Student: Which surface of the target does this nanobody cover? The target is a MoaD/ThiS family protein from Desulfobacterales.

Target sequence: MSITVKTYLTMRQVMDNRAVFDVEFDRISIKNLLVELTLMFGPEFKSMVFEENTLNIGPHVRILVNGKHYGTLPDQLNTILTSDDEIGLFPPIAGG

Starting nanobody: EVQLVESGGGLVQAGGSLRLSCVASGITVENKPLAWYRQPPGNERDWVATIGPIVILYADSVKGRFTVSRDNAKNTLYLQMNSLEPEDTATYYCWDYGSKIWGQGTLVTVSS

Predicted complex (target, then binder):
């Protein structure tokens, strides 16, 4: 199966400055995807997505699945992704 | 000490195939994120593919032509390159995300 991960704003900078990743997998949840990306993009990516010392999504980061915030999905982070799903990753909102 | 040793490069005609190997020591490749990069002559090092524990990522320019895999028993990462084109000419490097170690590289030359 294959999905598309799109990166936005400063999230792109911690993901090798690439706007789009095509990700191949057999079976993966949103949470498993985020953990995999942490292994590849390191602590800078992790600090943007997860609360410090946890695997809880940070309060200001947005993860969209086919345009919808993951929190609106029945299984939330445990949602199993399927082919042609589009994942949008946005960095935490700067307080400005 | 972590070491990555690439091999399998050489001269090949356009349309041909090569399989590159990256033998690891000092780490086990199983369940580790590893990548292939390439550096075309006179250019910067470009990302080619990444293999994680449960995902695989490819650069658009190689998708459908290149396949990354690992053999845990041989502690080796592979890059199968098919339908090679002259623009694939580069020195190919193996990269370990965990230790941030590069291999020495193996040269691939694709002729007309």
């Amino acid at each position: 199966m294959s999905i598309t991960v799109k990166t936005y704003l400063t999230m792109r900078q911690v993901m090798d400055n690439r706007a789009v990743f095509d990700v191949e997998f057999d079976r993966i949840s949103i949470k498993n995807l985020l953990v995999e990306l942490t292994l590849m993009f390191g602590p800078e990516f992790k600090s943007m997505v997860f609360e410090e010392n946890t695997l809880n999504i940070g309060p200001h980061v947005r993860i969209l699945v086919n345009g919808k915030h993951y929190g609106t999905l029945p299984d939330q982070l445990n949602t199993i992704l399927t082919s042609d799903d589009e994942i949008g990753l946005f960095p935490p909102i700067a307080g400005g | 000490e972590v070491q990555l040793v690439e091999s399998g490069g050489g001269l090949v005609q356009a349309g041909g195939s090569l399989r590159l190997s990256c033998v690891a020591s000092g780490i086990t490749v199983e369940n580790k994120p590893l990548a292939w990069y390439r550096q075309p002559p006179g250019n910067e090092r470009d990302w080619v593919a990444t293999i994680g524990p449960i995902v695989i990522l490819y650069a658009d320019s190689v998708k459908g032509r290149f396949t990354v895999s690992r053999d845990n028993a041989k502690n080796t990462l592979y890059l199968q390159m098919n339908s090679l084109e002259p623009e694939d000419t580069a020195t190919y490097y193996c990269w370990d995300y965990g230790s941030k170690i590069w291999g020495q590289g193996t040269l691939v030359t694709v002729s007309s």

Tutor: It covers a strand and the helix beside it. Target F21, V23, L39 and M40 offer hydrophobic surface, bordered by acidic D22, E24 and E36. The nanobody's CDR2 makes most of the contacts, numbering sequentially along each chain rather than by an antibody scheme. Every structure and outcome here comes from prediction, with no affinity measured. We compare each mutant with the template, the best design so far.

Student: The first mutant changes V to I at position 29 and I to T at position 54. What happens?

Tutor: Predicted affinity increases greatly. Position 29, in CDR1, has no steady target contact with either residue. In CDR2, I54 rests against target I28 and E36. T54 gives up that packing, keeps the backbone hydrogen bond to E36 and adds another, as suits a hydroxyl beside a carboxylate. Nanobody W47 also gains contact with target F21, and Y58 a backbone bond with target D22. The threonine is a plausible contributor, but the changes come together, so neither can take the credit. Both enter the template.

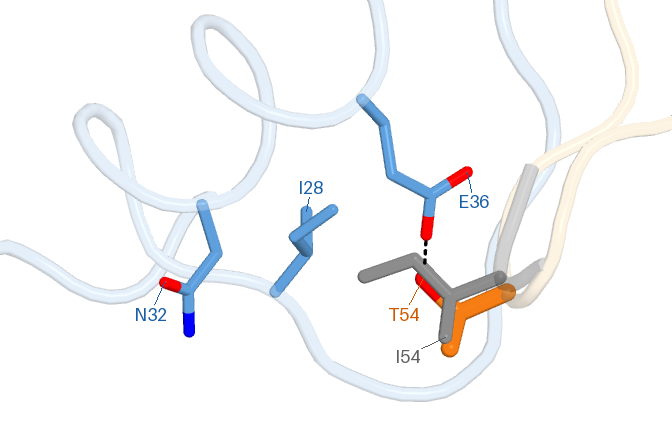
I to T at position 54 near target I28, N32 and E36, with the old side chain gray, the new one orange and target residues blue. Here and below, any dashes link polar atoms that lie close in one sampled model; some don't hold up in repeat predictions, and the text doesn't count them.

Student: What about V to P at position 55 with Y to H at position 97?

Tutor: Predicted affinity decreases sharply, and no reliable binding arrangement emerges. In the template, V55 touches target V23 and E36 and makes a backbone hydrogen bond to E36, while Y97 in CDR3 lies on target M40. Proline has no amide hydrogen to donate, and histidine is smaller and more polar than tyrosine. Either could be responsible.

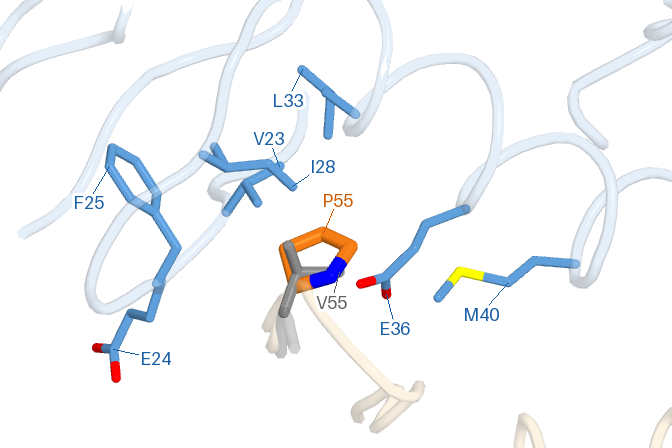
V to P at position 55, overlaid on the template's pose, with target V23, E24, I28, E36 and M40.

Student: And L to P at position 57?

Tutor: There is a large decrease in predicted affinity. L57 normally sits among target F21, V23 and M40, between two nanobody residues that bond to the target strand's backbone. The mutant cannot be placed with confidence. Proline probably both shortens the hydrophobic reach and disturbs the strand pairing.

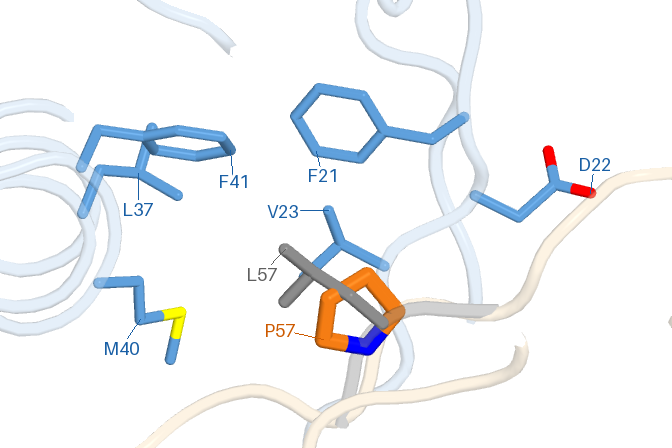
L to P at position 57, overlaid on the template's pose, with target F21, V23, L37, M40 and F41.

Student: Suppose G goes to Y at position 52, and Y to L at position 97.

Tutor: Predicted affinity decreases steeply, leaving the complex uncertain. G52 in CDR2 only grazes target E36 and M40, so a ring there may not fit. Leucine also replaces the aromatic ring lying on M40, and this mutant cannot separate the two effects.

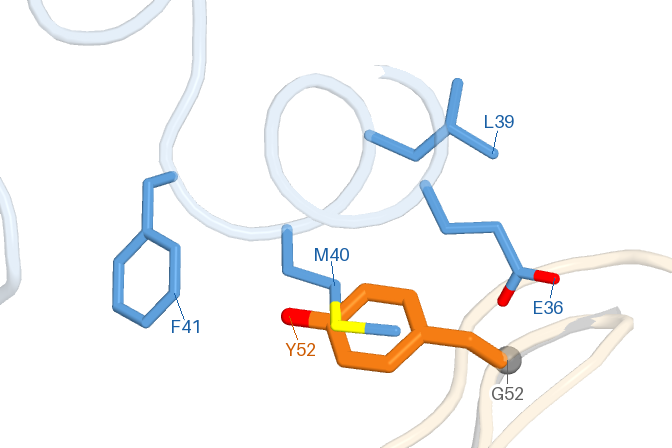
G to Y at position 52, overlaid on the template's pose, with target E36, L39, M40 and F41.

Student: How about G to D at position 52 with P to F at position 53?

Tutor: The pair decreases predicted affinity greatly, with no dependable model of the complex. Aspartate would bring negative charge near target E36, while phenylalanine replaces a proline that fits against target E36 and L39. Both could also reshape the loop.

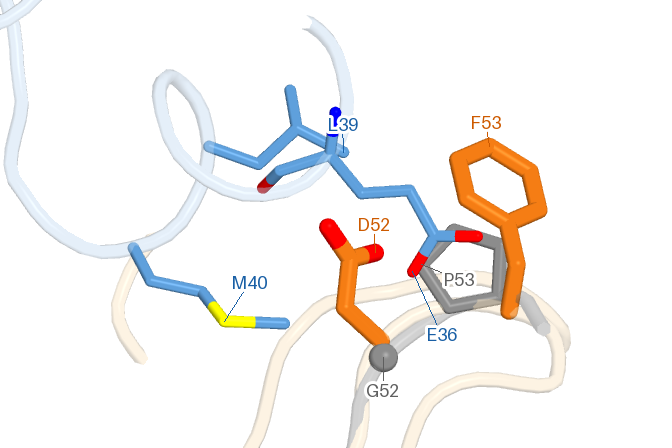
G to D at position 52 and P to F at position 53, overlaid on the template's pose, with target E36, L39 and M40.

Student: What does T to G at position 50 do?

Tutor: It brings a large decrease in predicted affinity. T50 in CDR2 leans on target M40. With that side chain gone, the nanobody docks differently, and G50 just brushes target L39. The threonine may help seat it on the helix.

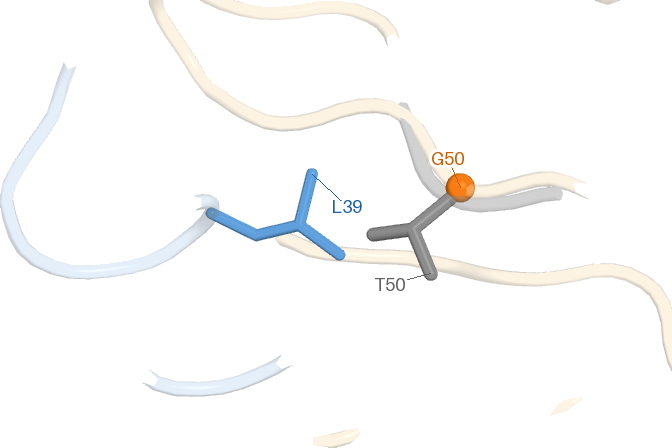
T to G at position 50, with the template overlaid on the mutant's pose, near target L39.

Student: And P to Y at position 53?

Tutor: Predicted affinity decreases. Y53 makes a backbone hydrogen bond to target E36, but loses proline's packing against E36 and L39. Apparently the bond does not make up for the compact ring's fit.

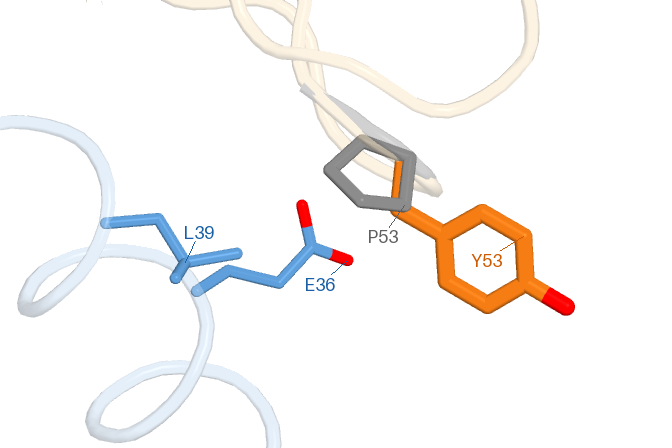
P to Y at position 53, with target E36 and L39.

Student: What if T becomes N at position 54?

Tutor: Predicted affinity decreases drastically. T54 hydrogen-bonds to target E36 through both backbone and side chain, whereas the N54 mutant has no trustworthy placement. Asparagine can donate hydrogen bonds too, so polarity alone seems insufficient. Threonine and the original isoleucine both branch near the backbone, which may suit this loop.

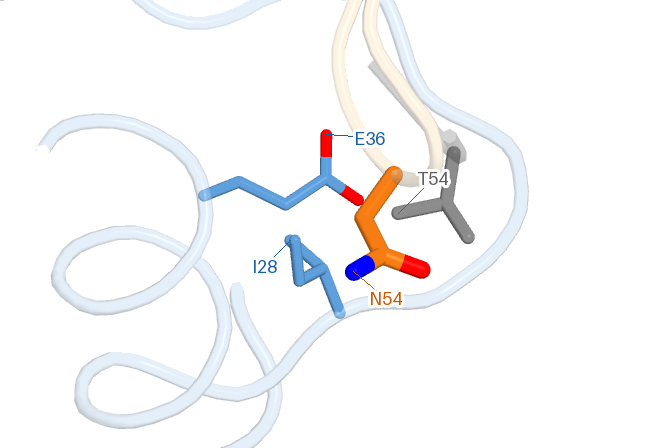
T to N at position 54, overlaid on the template's pose, with target I28 and E36.

Student: How does G to F at position 52 fare?

Tutor: It decreases predicted affinity heavily, and the docking becomes unreliable. Phenylalanine might seem a good partner for target M40, but glycine's light contact need not mean spare room. The loop may pass too close to the helix for a ring.

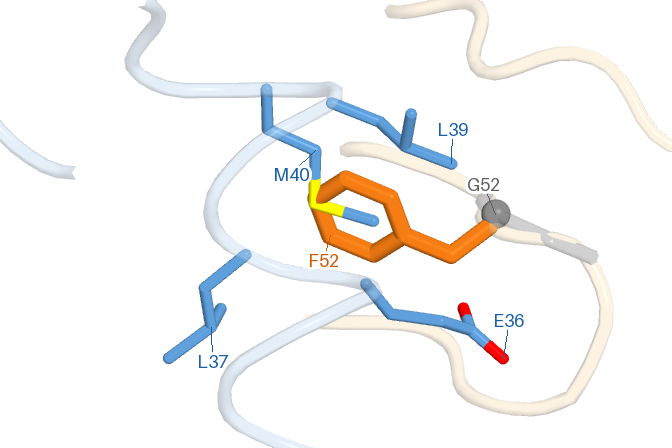
G to F at position 52, overlaid on the template's pose, with target E36, L37, L39 and M40.

Student: Next is P to K at position 53.

Tutor: The decrease in predicted affinity is large. Despite its positive charge, K53 forms no salt bridge with target E36. Like tyrosine, it makes a backbone bond there and loses the packing on E36 and L39. The contacts do not explain why it costs more than tyrosine.

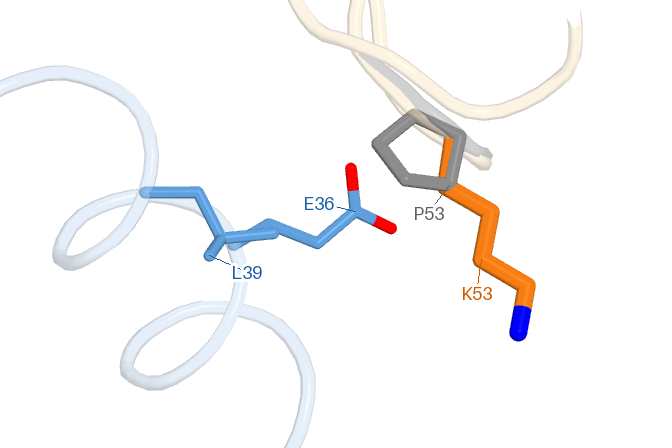
P to K at position 53, with target E36 and L39.

Student: What about T to S at position 50?

Tutor: Predicted affinity decreases greatly, and the binding arrangement is unresolved. Serine keeps the hydroxyl but lacks the methyl group. Taken with the glycine result, this suggests that threonine's shape against target M40 is what matters.

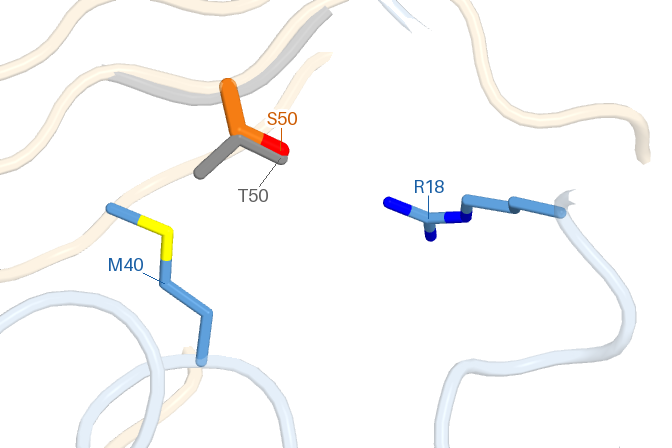
T to S at position 50, overlaid on the template's pose, with target R18 and M40.

Student: And P to T at position 53?

Tutor: This decreases predicted affinity. T53 also trades the packing on target E36 and L39 for a backbone bond to E36, and nanobody V55 loses its own bond to E36. Even a small replacement falls short, so proline's rigidity may count alongside its packing.

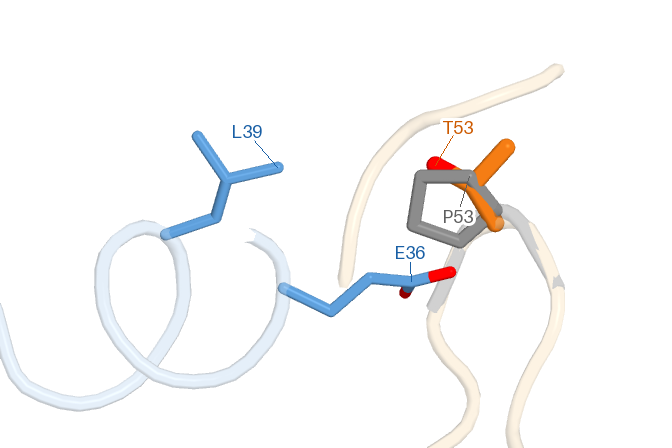
P to T at position 53, with target E36 and L39.

Student: What follows from L to N at position 57?

Tutor: Predicted affinity decreases sharply, with no convincing complex. Asparagine is close to leucine in size and keeps an ordinary backbone, but would put a polar amide among target F21, V23 and M40. Both replacements here are consistent with a need for hydrophobic filling.

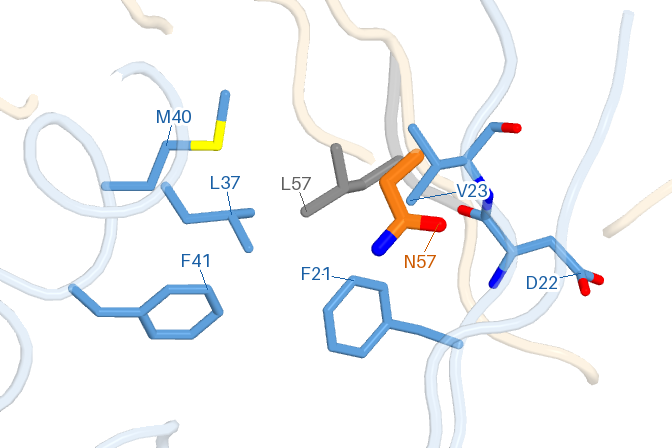
L to N at position 57, overlaid on the template's pose, with target F21, V23, L37, M40 and F41.

Student: How about Y to R at position 58?

Tutor: Predicted affinity increases. Y58 in CDR2 rests on target E24. R58 keeps the backbone bond with target D22, packs against D22 and forms salt bridges with both D22 and E24. Nanobody L57 also reaches target L37, and nanobody D60 no longer sits close to the like-charged D22. A positive side chain probably suits this acidic strand better. The change joins the template.

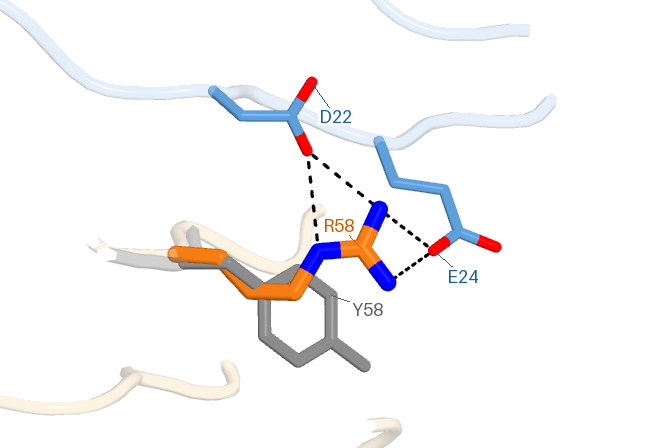
Y to R at position 58, with target D22 and E24.

Student: On that template, what about V to P at position 55 with Y to F at position 97?

Tutor: A large decrease in predicted affinity follows, without a reliable placement. Phenylalanine keeps a ring that could lie on target M40, so suspicion falls on proline disrupting V55's backbone bond to target E36. Neither change appears alone, however, so that remains an inference.

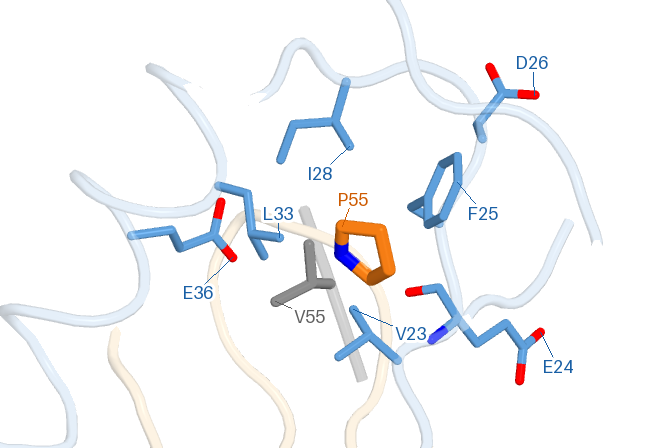
V to P at position 55, overlaid on the template's pose, with target V23, E24, F25, I28 and E36.

Student: And R to K at position 58?

Tutor: Predicted affinity is essentially unchanged. K58 keeps the backbone bond with target D22 and the salt bridge with E24, and packs on E24. It lacks the salt bridge to D22, and nanobody D60 is near D22 again. Positive charge seems to matter more than the exact bridges. The template keeps arginine.

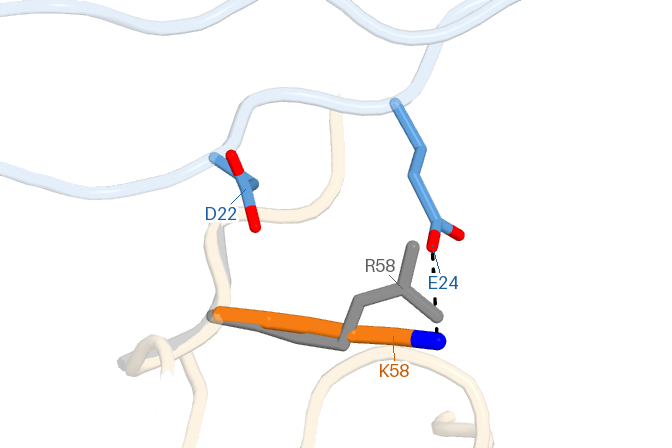
R to K at position 58, with target D22 and E24.

Student: Suppose P goes to D at position 33, and P to R at position 53.

Tutor: Predicted affinity decreases greatly. P33 in CDR1 lies against target L39, whereas D33 touches M40 and brings its negative charge near E36. R53 swaps proline's packing for a backbone bond to target E36. Nanobody V55 loses its bond to E36, although I56 gains contact with target E24. Charge repulsion and lost packing could both contribute.

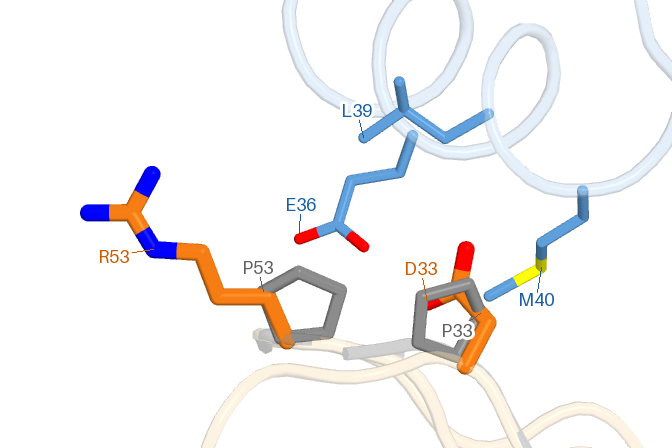
P to D at position 33 and P to R at position 53, with target E36, L39 and M40.

Student: What does G to D at position 52 do by itself?

Tutor: It decreases predicted affinity steeply and leaves the docking uncertain, so it needs no accompanying change to do harm. Repulsion from target E36 may contribute, but uncharged phenylalanine is also costly. Crowding or a need for glycine's backbone freedom would explain both.

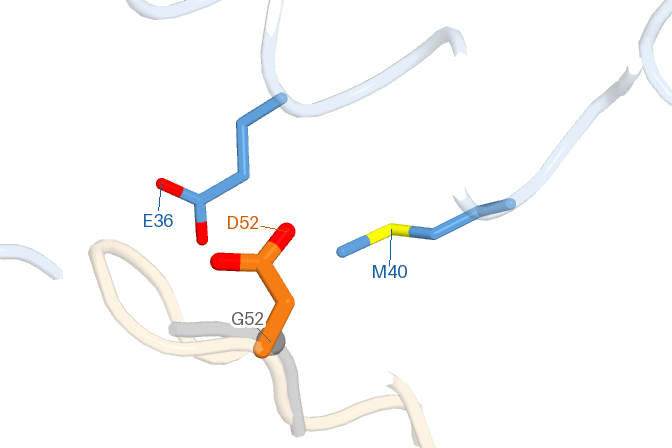
G to D at position 52, overlaid on the template's pose, with target E36 and M40.

Student: And G to Y at position 52 alone?

Tutor: Again predicted affinity decreases greatly, with no credible placement, even though Y97 is intact. Like the other replacements, tyrosine probably cannot fit where glycine skims target E36 and M40.

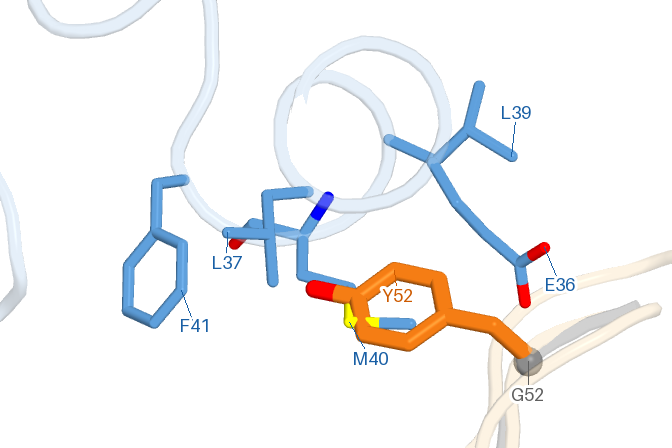
G to Y at position 52, overlaid on the template's pose, with target E36, L37, L39, M40 and F41.

Student: Which design comes out best overall?

Tutor: The one carrying V to I at position 29, I to T at position 54 and Y to R at position 58. Its modelled interface is confident, and its predicted affinity is far above the starting design's.

Final nanobody: EVQLVESGGGLVQAGGSLRLSCVASGITIENKPLAWYRQPPGNERDWVATIGPTVILRADSVKGRFTVSRDNAKNTLYLQMNSLEPEDTATYYCWDYGSKIWGQGTLVTVSS

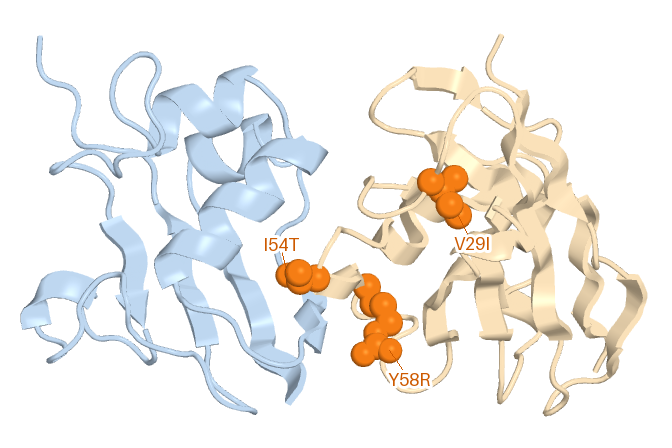
The final complex, with the target pale blue, the nanobody pale orange and the changed side chains as orange spheres.

Student: So what does this target want from a binder?

Tutor: The predictions favor a CDR2 that fits both helix and strand. At the helix, they favor T50 against target M40, glycine at 52, proline at 53 against target E36 and L39, and T54 hydrogen-bonding to E36. Hydrophobic L57 sits among target F21, V23, L37, M40 and F41. Along the strand, nanobody positions 56 and 58 pair with the target backbone, and arginine or lysine at 58 complements the acidic D22 and E24.

Nanobody P33, Y37, W47, V55, K63 and Y97 add contacts, though their individual worth is untested. The predictions argue against adding a side chain at 52, trimming T50, replacing P53, or putting asparagine at 54 or 57. Proline is disfavored at 57, and probably at 55.